# AP complex subunit sigma: a nanobody substitution series

The target is AP complex subunit sigma, from a eukaryote, and the binder is a nanobody. Residues are numbered sequentially along each chain.

Target sequence: MIHFVLLISRQGKVRLTKWYSPYTQKERSKVIRELSGVILSRAPKLCNFVEWRGHKVVYKRYASLYFCMCIDDADNELEVLEMIHHFVEILDRYFGSVCELDLIFNFHKAYYILDEILICRRASGVEQKKLLLG

Starting nanobody, the first running best: QVQLQESGGGLVQPGGSLRLSCAASGSSISDDIVGWYRQVPGKERELVATIIDDGRAGFADSARGRFTISRGNAKNTVYLQMNNLKPEDTAVYYCWSIDPAFGPDETWGQGTQVTVSS

Computed backbone of the complex, before any changes:
């Protein structure tokens, strides 16, 4: 299960969140503070996932943004990393580039794309990719 | 919980200018993404302009070069300066905001009418 999606800048500013598990407002703030510190401090050569609070966080930097997804231990990190890459590919096709301002300027489209990817993943991985790509 | 109130709409001649205000209450919008949408009856709302916490802004093609967006930090307010207005700018203009840390919960204002006619 994906618990949340977090997009953060290199400076630690939150640019997009999607919460799938029941987090209170105080818990969301704590997650953001702690996880941003962990991810932003990691050396570039480290693998694209880290254990955090009994979960796995898969992350990848594209331009000035870190794309992060928190998942269960039983979930496949490589499939989630592919999902992050796929999300970025779709954003790039729709906006012409993937930069911090393009994501923010197209906020509603970014959320729509994210929801379509994650909803289709719950139904079927193969069917999900075909549906989103056309 | 933030509430948004637009003001500054009205009737203006082509080539004229208006300044719209989006005043926030209930909480600060200084860290929010704030923007302006507009809607013509029978059509979907379309994005006009967006501003982020550090003042960087984005514009729709129809607005670029004619409109500017800014923050009034002390007044918890965002402004849309609209210059060289055209009849096709006639619409209801809505302010919206989101705190990215608590997405996707967004807030919309009630809208202000802008009418550009000769």
């Amino acid at each position: 299960m994906i618990h949340f999606v977090l997009l953060i800048s290199r400076q630690g500013k939150v640019r997009l969140t999607k919460w799938y598990s029941p987090y209170t407002q105080k818990e969301r703030s704590k997650v953001i503070r702690e996880l941003s510190g962990v991810i932003l401090s990691r050396a570039p050569k480290l693998c694209n996932f880290v254990e955090w609070r009994g979960h796995k966080v898969v992350y990848k930097r594209y331009a000035s943004l870190y794309f992060c997804m928190c998942i269960d231990d039983a979930d496949n990190e490589l499939e989630v990393l592919e999902m992050i890459h796929h999300f970025v590919e779709i954003l790039d096709r729709y906006f012409g580039s993937v930069c911090e301002l393009d994501l923010i300027f197209n906020f509603h489209k970014a959320y729509y794309i994210l929801d379509e990817i994650l909803i289709c993943r719950r139904a079927s991985g193969v069917e999900q990719k075909k549906l989103l790509l056309g | 919980q933030v509430q948004l109130q637009e003001s500054g709409g009205g009737l203006v001649q082509p080539g004229g200018s208006l300044r719209l205000s989006c005043a926030a209450s209930g909480s600060s919008i200084s860290d929010d993404i704030v923007g302006w949408y507009r809607q013509v009856p029978g059509k979907e709302r379309e994005l006009v302009a967006t501003i982020i916490d550090d003042g960087r802004a984005g514009f729709a093609d129809s607005a670029r070069g004619r409109f500017t967006i800014s923050r009034g930090n002390a007044k918890n307010t965002v402004y849309l300066q609209m210059n060289n207005l055209k009849p096709e700018d006639t619409a209801v203009y809505y302010c919206w905001s989101i705190d990215p840390a608590f997405g996707p919960d967004e807030t919309w204002g009630q809208g202000t009418q802008v009418t550009v006619s000769s």

All structures and binding outcomes here were computed, not measured; they are plausible, but they remain predictions.

## 1. p.Asp53Trp+p.Pro100Trp+p.Pro104Trp

This mutant placed three tryptophans in the binding loops. Asp53, in CDR2, formed salt bridges with the target's Lys13 and Arg15. Pro100, in CDR3, packed against the target's Val14 and Arg15 and hydrogen-bonded through its backbone to Thr17. Pro104, further along CDR3, rested on the target's Lys18 and Tyr111.

Evaluated p.Asp53Trp+p.Pro100Trp+p.Pro104Trp: this binder was predicted to bind far more weakly than the running best, so the starting design stayed in place.

The model gave no trustworthy placement for any of the new side chains, so their contacts cannot be described. One likely factor is the loss of Asp53's negative charge opposite two basic target residues, but the three substitutions were not separated.

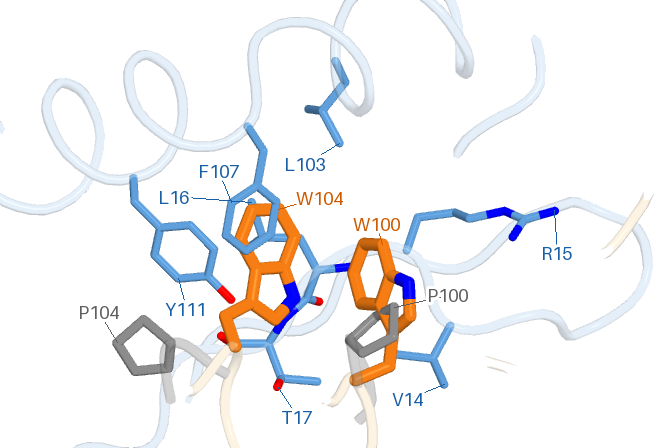
Close-up of p.Pro100Trp and p.Pro104Trp laid onto the earlier design's pose, with the old side chains gray, the new ones orange and target residues including Val14, Arg15, Thr17 and Tyr111 blue. Dashes in these pictures mark polar contacts in a single prediction; the text goes by what most predictions agree on, which may be fewer bonds.

## 2. p.Ile52Leu+p.Arg56Ser+p.Ile98Phe

Ile52, in CDR2, packed against the target's Ile104. Arg56, also in CDR2, paired with the target's Glu100 but sat close to Arg15, which carries the same positive charge. Ile98, in CDR3, packed against the target's Phe107.

Honestly, the p.Ile52Leu+p.Arg56Ser+p.Ile98Phe mutant looked like a large improvement in the predictions, and it became the running best.

Leu52 now lay on the target's Leu101, Phe98 covered both Ile104 and Phe107, and Ser56 had no lasting contact. Binder Asp54 gained a salt bridge to Arg15, while Tyr37 lost its contacts with the target's His108. Removing the like charge beside Arg15 may have helped, but the credit cannot be divided among the three.

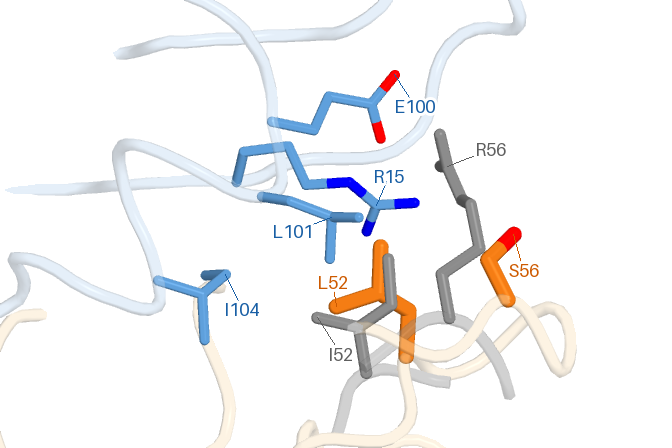
Close-up of p.Ile52Leu and p.Arg56Ser near the target's Arg15, Glu100, Leu101 and Ile104.

## 3. p.Leu52Phe+p.Pro104Leu

Leu52 packed against the target's Leu101 from CDR2, and Pro104 packed against its Tyr111 from CDR3. This mutant put a larger aromatic side chain at the first position and a flexible nonpolar one at the second.

Model output for p.Leu52Phe+p.Pro104Leu: strongly impaired binding to the target. The running best was kept.

Phe52 shifted to the target's Arg15 and Ile104, leaving Leu101. Leu104 actually touched more of the target, reaching Phe107 and His108 as well as Tyr111. Elsewhere, binder residues Leu47 and Trp96 lost their packing on Ile104, and Thr50 lost its packing on Phe105. Phe may simply have been too large for position 52, though this pair alone could not show it.

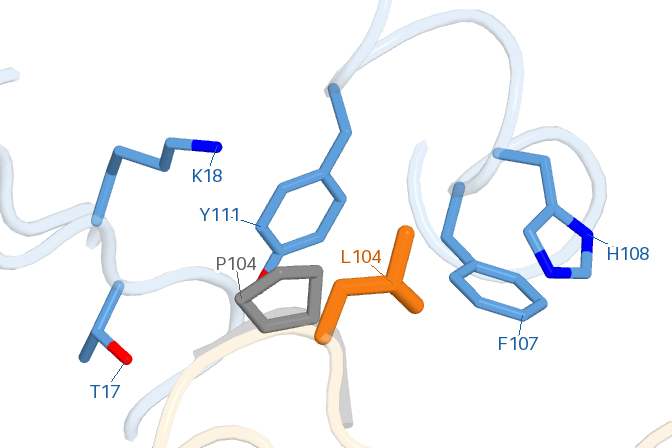
Close-up of p.Pro104Leu near the target's Phe107, His108 and Tyr111.

## 4. p.Asp53Tyr+p.Gly58Met

Both positions lie in CDR2. Asp53 held a salt bridge to the target's Arg15, while Gly58 made only marginal contact with Leu101 and Phe105.

The binder carrying p.Asp53Tyr+p.Gly58Met was predicted to underperform the running best by a wide margin in binding the target, and it was not carried forward.

Neither new side chain could be placed with any certainty. Tyr is uncharged, so the loss of Asp53's attraction to Arg15 probably contributed; the share due to Met58 is unknown.

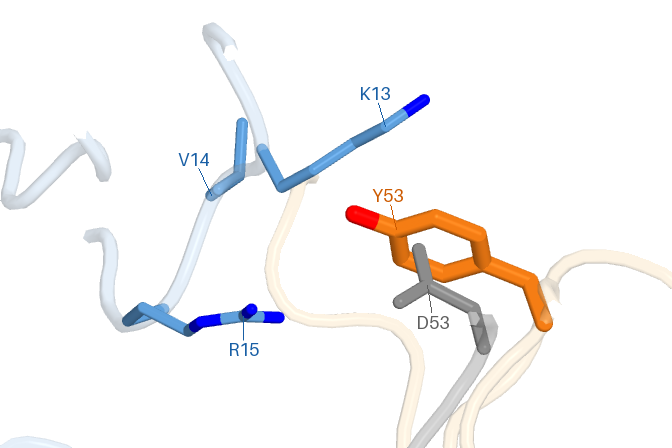
Close-up of p.Asp53Tyr near the target's Lys13, Val14 and Arg15.

## 5. p.Leu52Val

This mutant changed one CDR2 residue, the Leu52 that packed against the target's Leu101. Val is also nonpolar, but shorter.

Binding of the target after p.Leu52Val was predicted to deteriorate sharply, and the running best stood.

Val52 packed against Ile104 instead of Leu101. Binder Asp53 gained a salt bridge to the target's Lys13, but Asp54 lost its own to Arg15, and Leu47 and Trp96 came away from Ile104. The smaller side chain probably filled this part of the interface less well.

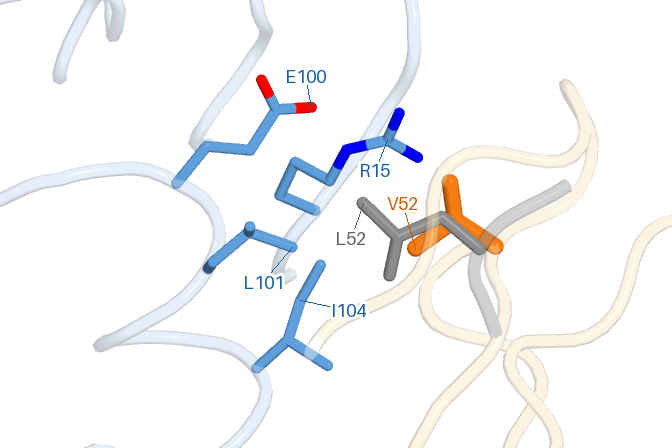
Close-up of p.Leu52Val near the target's Arg15, Glu100, Leu101 and Ile104.

## 6. p.Asp54Tyr+p.Gly58Ala

Asp54, next to Asp53 in CDR2, formed a salt bridge with the target's Arg15. Gly58 made slight contact with Leu101 and Phe105. The substitutions brought in an aromatic residue and a small methyl group.

With p.Asp54Tyr+p.Gly58Ala, the binder's engagement with the target would likely be badly impaired, according to the model. The running best did not change.

Tyr54 packed against the target's Lys13 and hydrogen-bonded to Glu100, and Ala58 packed against Phe105. Against those gains, binder Thr50 lost its packing on Ile104 and Phe105. Giving up a negative charge beside Arg15 may have cost more than the new contacts returned, but the two substitutions were not tested apart.

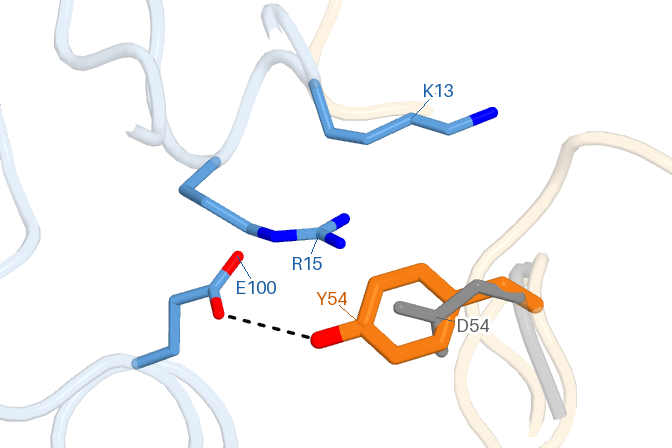
Close-up of p.Asp54Tyr near the target's Lys13, Arg15 and Glu100.

## 7. p.Phe59Leu+p.Ala101Ile

Phe59, at the far end of CDR2, only grazed the target's Phe105. Ala101, in CDR3, hydrogen-bonded through its backbone to the target's Trp19. Both replacements were nonpolar, with Ile much bulkier than Ala.

Evaluated p.Phe59Leu+p.Ala101Ile: this binder was predicted to bind far more weakly than the running best, which was retained.

Leu59 grazed Phe105 just as Phe59 had. Ile101 kept the backbone hydrogen bond to Trp19, added one to Thr17 and packed against the target's Ile32. The only listed loss was the packing of binder Phe98 on Ile104. These contacts do not account for so large a drop.

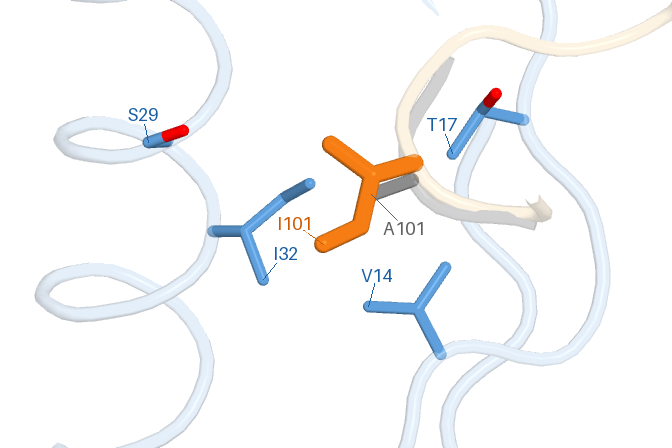
Close-up of p.Ala101Ile near the target's Val14, Thr17, Ser29 and Ile32.

## 8. p.Ala57Trp+p.Phe59Trp+p.Pro104Tyr

Ala57 and Phe59, both in CDR2, made marginal contact with the target's Leu101 and Phe105 respectively. Pro104, in CDR3, packed against Tyr111. All three positions received large aromatic residues.

Honestly, the p.Ala57Trp+p.Phe59Trp+p.Pro104Tyr mutant looked like a step backward in the predictions, and the running best was kept.

The two tryptophans touched the target no more than their predecessors had. Tyr104 spread over Phe107, His108 and Tyr111, but binder Phe98 lost Ile104 and Glu106 lost its packing on His108. Added aromatic bulk at the edge apparently did not pay for itself, though no single substitution can be blamed.

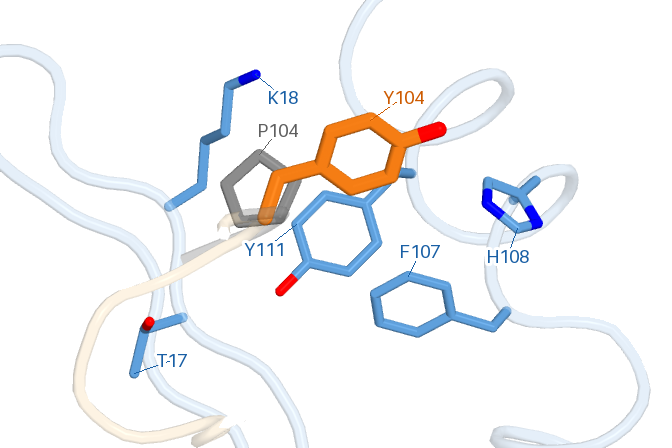
Close-up of p.Pro104Tyr near the target's Phe107, His108 and Tyr111.

## 9. p.Phe102Thr

Phe102, near the tip of CDR3, packed against two polar target residues, Gln25 and Arg28. Thr is smaller and more polar.

Model output for p.Phe102Thr: essentially unaltered binding to the target. With no gain, the running best was kept.

Thr102 gave up the packing and made a backbone hydrogen bond to Arg28. An aromatic ring seems to have added little beside such polar neighbors.

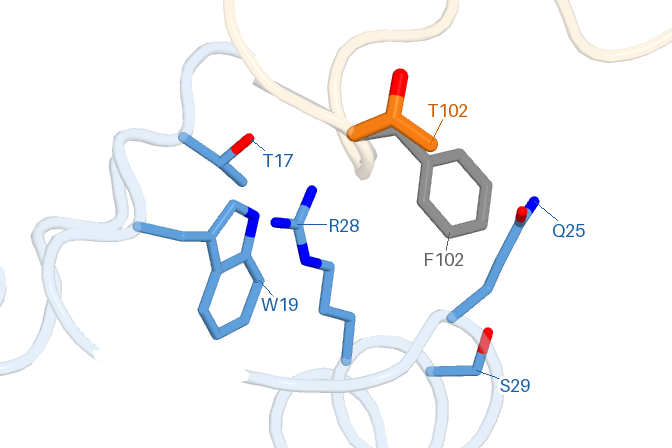
Close-up of p.Phe102Thr near the target's Gln25 and Arg28.

## 10. p.Pro100Ile

Pro100, in CDR3, packed against the target's Val14 and Arg15 and hydrogen-bonded through its backbone to Thr17. This mutant exchanged it for another nonpolar residue, leaving everything else alone.

The binder carrying p.Pro100Ile was predicted to underperform the running best badly in binding the target, and it was dropped.

Ile100 kept Val14 and Arg15, added Leu16 and retained backbone hydrogen bonding to Thr17. Binder residues Leu47, Trp96 and Phe98 all lost their packing on Ile104, while Leu52 gained it. The position was clearly sensitive in the model, but the local contacts do not say why.

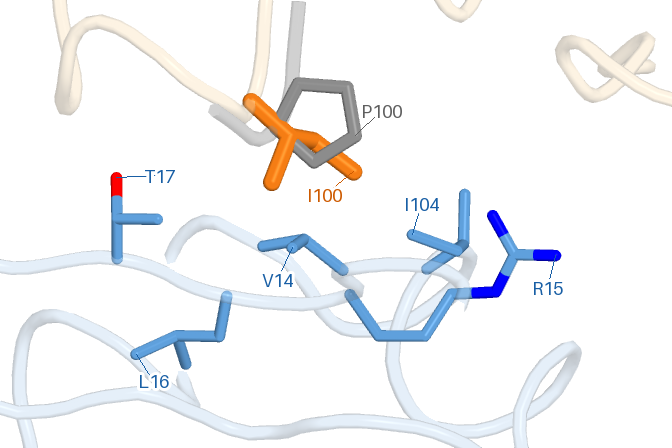
Close-up of p.Pro100Ile near the target's Val14, Arg15, Leu16, Thr17 and Ile104.

## 11. p.Thr50Pro+p.Gly103Ser+p.Glu106Asp

Thr50, at the start of CDR2, packed against the target's Ile104 and Phe105. Gly103, in CDR3, made backbone hydrogen bonds to Thr17 and Tyr111. Glu106, later in CDR3, both hydrogen-bonded to His108 and packed against it.

Binding of the target after p.Thr50Pro+p.Gly103Ser+p.Glu106Asp was predicted to deteriorate greatly, so the running best remained.

Pro50 kept both of Thr50's contacts. Ser103 lost the backbone hydrogen bonds and only brushed Tyr111, while Asp106 kept its hydrogen bond to His108 without the packing. The lost polar contacts at position 103 may have mattered, but the three substitutions arrived together.

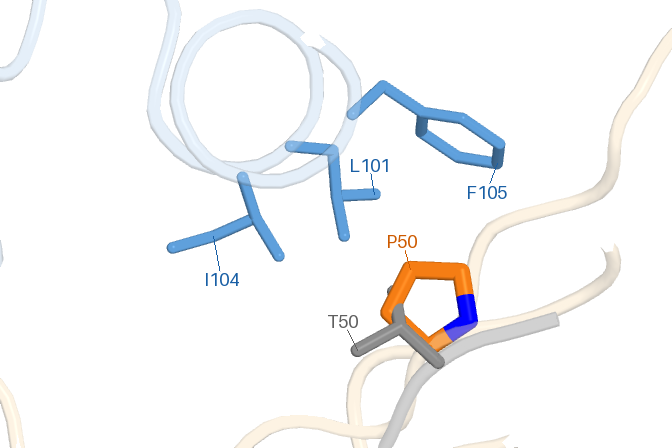
Close-up of p.Thr50Pro near the target's Leu101, Ile104 and Phe105.

## 12. p.Phe98Ile

Phe98, in CDR3, packed against the target's Ile104 and Phe107. This mutant restored the starting design's Ile at that position.

If the binder took on p.Phe98Ile, its engagement with the target would likely be preserved at about the same level. The running best kept its Phe.

Ile98 still packed against Phe107 but no longer reached Ile104. Both side chains are nonpolar, which may be what this spot mainly requires.

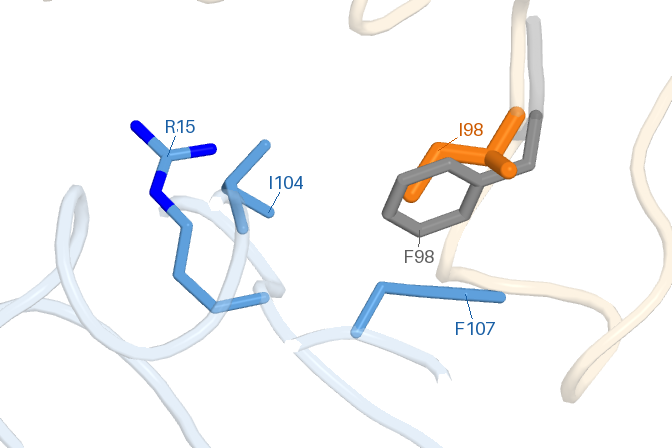
Close-up of p.Phe98Ile near the target's Arg15, Ile104 and Phe107.

## 13. p.Thr50His+p.Asp99Asn

Thr50 packed against the target's Ile104 and Phe105 from CDR2. Asp99, in CDR3, had no lasting contact with the target. The substitutions introduced an aromatic ring at one position and removed a negative charge at the other.

Evaluated p.Thr50His+p.Asp99Asn: this binder was predicted to bind more strongly than the running best, and it took over that role.

His50 packed against Phe105 alone, and Asn99 still touched nothing. Binder residues Ile33 and Trp96 gained packing on Phe105, and Asp53 on Lys13, while Asp54 lost its salt bridge to Arg15. An aromatic ring facing Phe105 is a plausible source of the gain, but Asn99 may have contributed too.

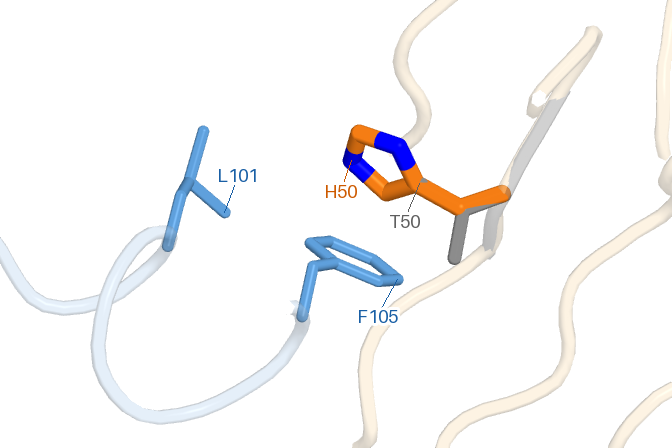
Close-up of p.Thr50His near the target's Leu101 and Phe105, with the old binder laid onto the new pose.

## 14. p.Asp53Leu+p.Phe102Leu

Asp53 formed a salt bridge with the target's Arg15 and packed against Lys13. Phe102, in CDR3, now made only marginal contact with Thr17 and Gln25. Leu replaced both.

Honestly, the p.Asp53Leu+p.Phe102Leu mutant looked like a major step backward in the predictions. It was not carried forward.

Leu53 had no lasting contact with the target, and Leu102 made a backbone hydrogen bond to Arg28. A nonpolar side chain cannot replace Asp53's charge beside Lys13 and Arg15, which probably explains at least part of the loss.

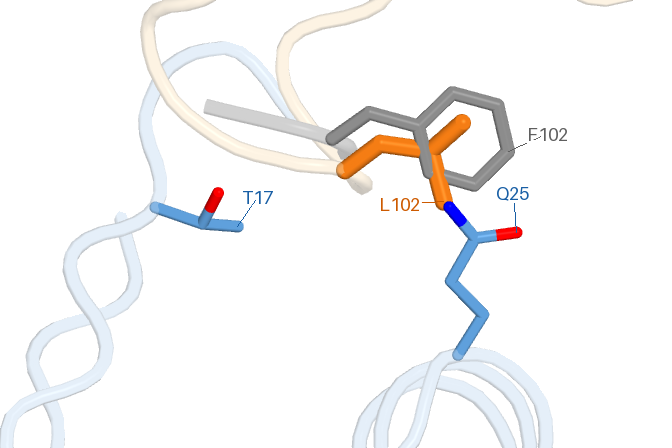
Close-up of p.Phe102Leu near the target's Thr17 and Gln25.

## 15. p.Asp105Glu

Asp105, in CDR3, came only marginally close to the target's Phe107. Glu carries the same charge on a longer side chain.

Model output for p.Asp105Glu: binding to the target about the same as before. The running best was left as it was.

Glu105 had no lasting contact, and neighboring Ala101 lost a backbone hydrogen bond to Thr17. With the charge unchanged and little contact at stake, a small effect is unsurprising.

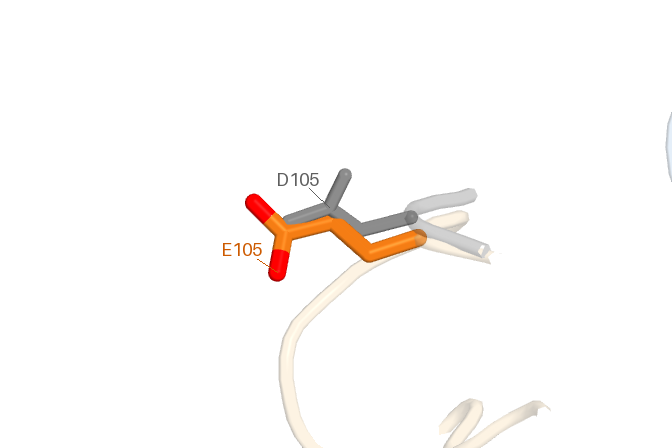
Close-up of p.Asp105Glu, with no target residue near enough to be drawn.

## 16. p.Leu52Phe

Leu52 packed against the target's Leu101. This mutant made the Phe substitution of trial 3 again, now alone and on the newer running best.

The binder carrying p.Leu52Phe was predicted to fall far short of the running best in binding the target, and it was rejected.

Phe52 kept Leu101 and added Arg15, yet binder Asp53 lost both its salt bridge to Arg15 and its packing on Lys13. The larger ring probably fits poorly here. This result also makes Phe52 a likely contributor to the failure in trial 3.

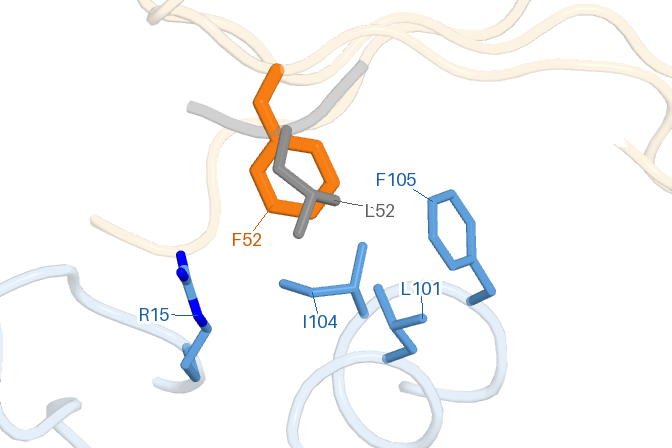
Close-up of p.Leu52Phe near the target's Arg15, Leu101, Ile104 and Phe105.

## 17. p.Phe102Leu

Phe102 skimmed the target's Thr17 and Gln25 near the tip of CDR3. Here Leu replaced it without any other substitution.

Binding of the target after p.Phe102Leu was predicted to improve, and this mutant became the running best.

Leu102 skimmed the same two residues, and Ala101 lost a backbone hydrogen bond to Thr17, so the contacts do not explain the gain. The result does suggest that Asp53Leu, rather than Phe102Leu, drove the loss in trial 14.

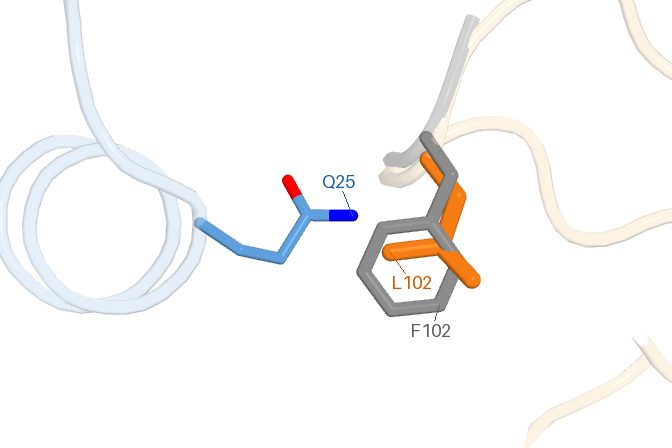
Close-up of p.Phe102Leu near the target's Gln25.

## Final design

The last mutant was the overall best, predicted to bind far better than the starting design. It carried p.Thr50His, p.Ile52Leu, p.Arg56Ser, p.Ile98Phe, p.Asp99Asn and p.Phe102Leu.

Final nanobody sequence: QVQLQESGGGLVQPGGSLRLSCAASGSSISDDIVGWYRQVPGKERELVAHILDDGSAGFADSARGRFTISRGNAKNTVYLQMNNLKPEDTAVYYCWSFNPALGPDETWGQGTQVTVSS

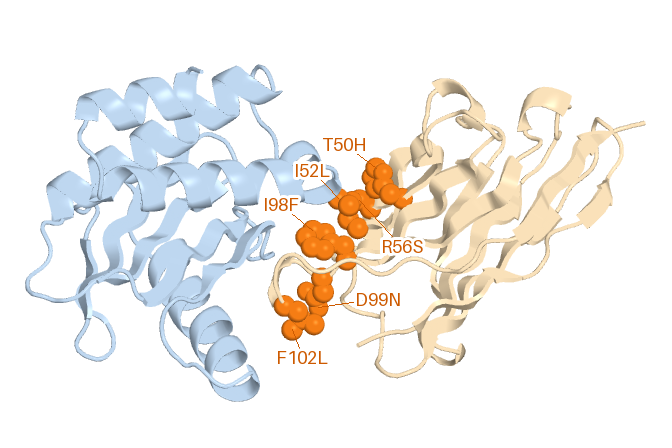
The whole final complex, with the target pale blue, the binder pale orange and the side chains that differ from the start shown as orange spheres.

## What this target wants from a binder

The predictions favor a nonpolar center with an acidic residue beside it. At binder position 52, Leu against the target's Leu101 is the clearest preference: Val and Phe each failed on their own. Position 98 needs a nonpolar side chain facing Phe107, and Ile and Phe served about equally. At position 50, an aromatic His against Phe105 looks favorable, though it was tested only alongside Asn99.

Asp53 should stay acidic to face Lys13 and Arg15. Trp, Tyr and Leu all accompanied large losses there, always with other substitutions present. Asp54 probably deserves similar care, and a positive charge at position 56, close to Arg15, is best avoided, though neither point was isolated.

In CDR3, Pro100 is worth keeping, since even nonpolar Ile was costly. Gly103, with its backbone hydrogen bond to Thr17, and Glu106, which hydrogen-bonds to His108, are also sensible to keep, on weaker evidence. Bulkier residues at position 104 gained contacts but never came with better predicted binding, always in combinations. Position 102 is more tolerant: Thr was neutral and Leu better. Overall, the predictions favor well-matched size and charge over simply adding contacts.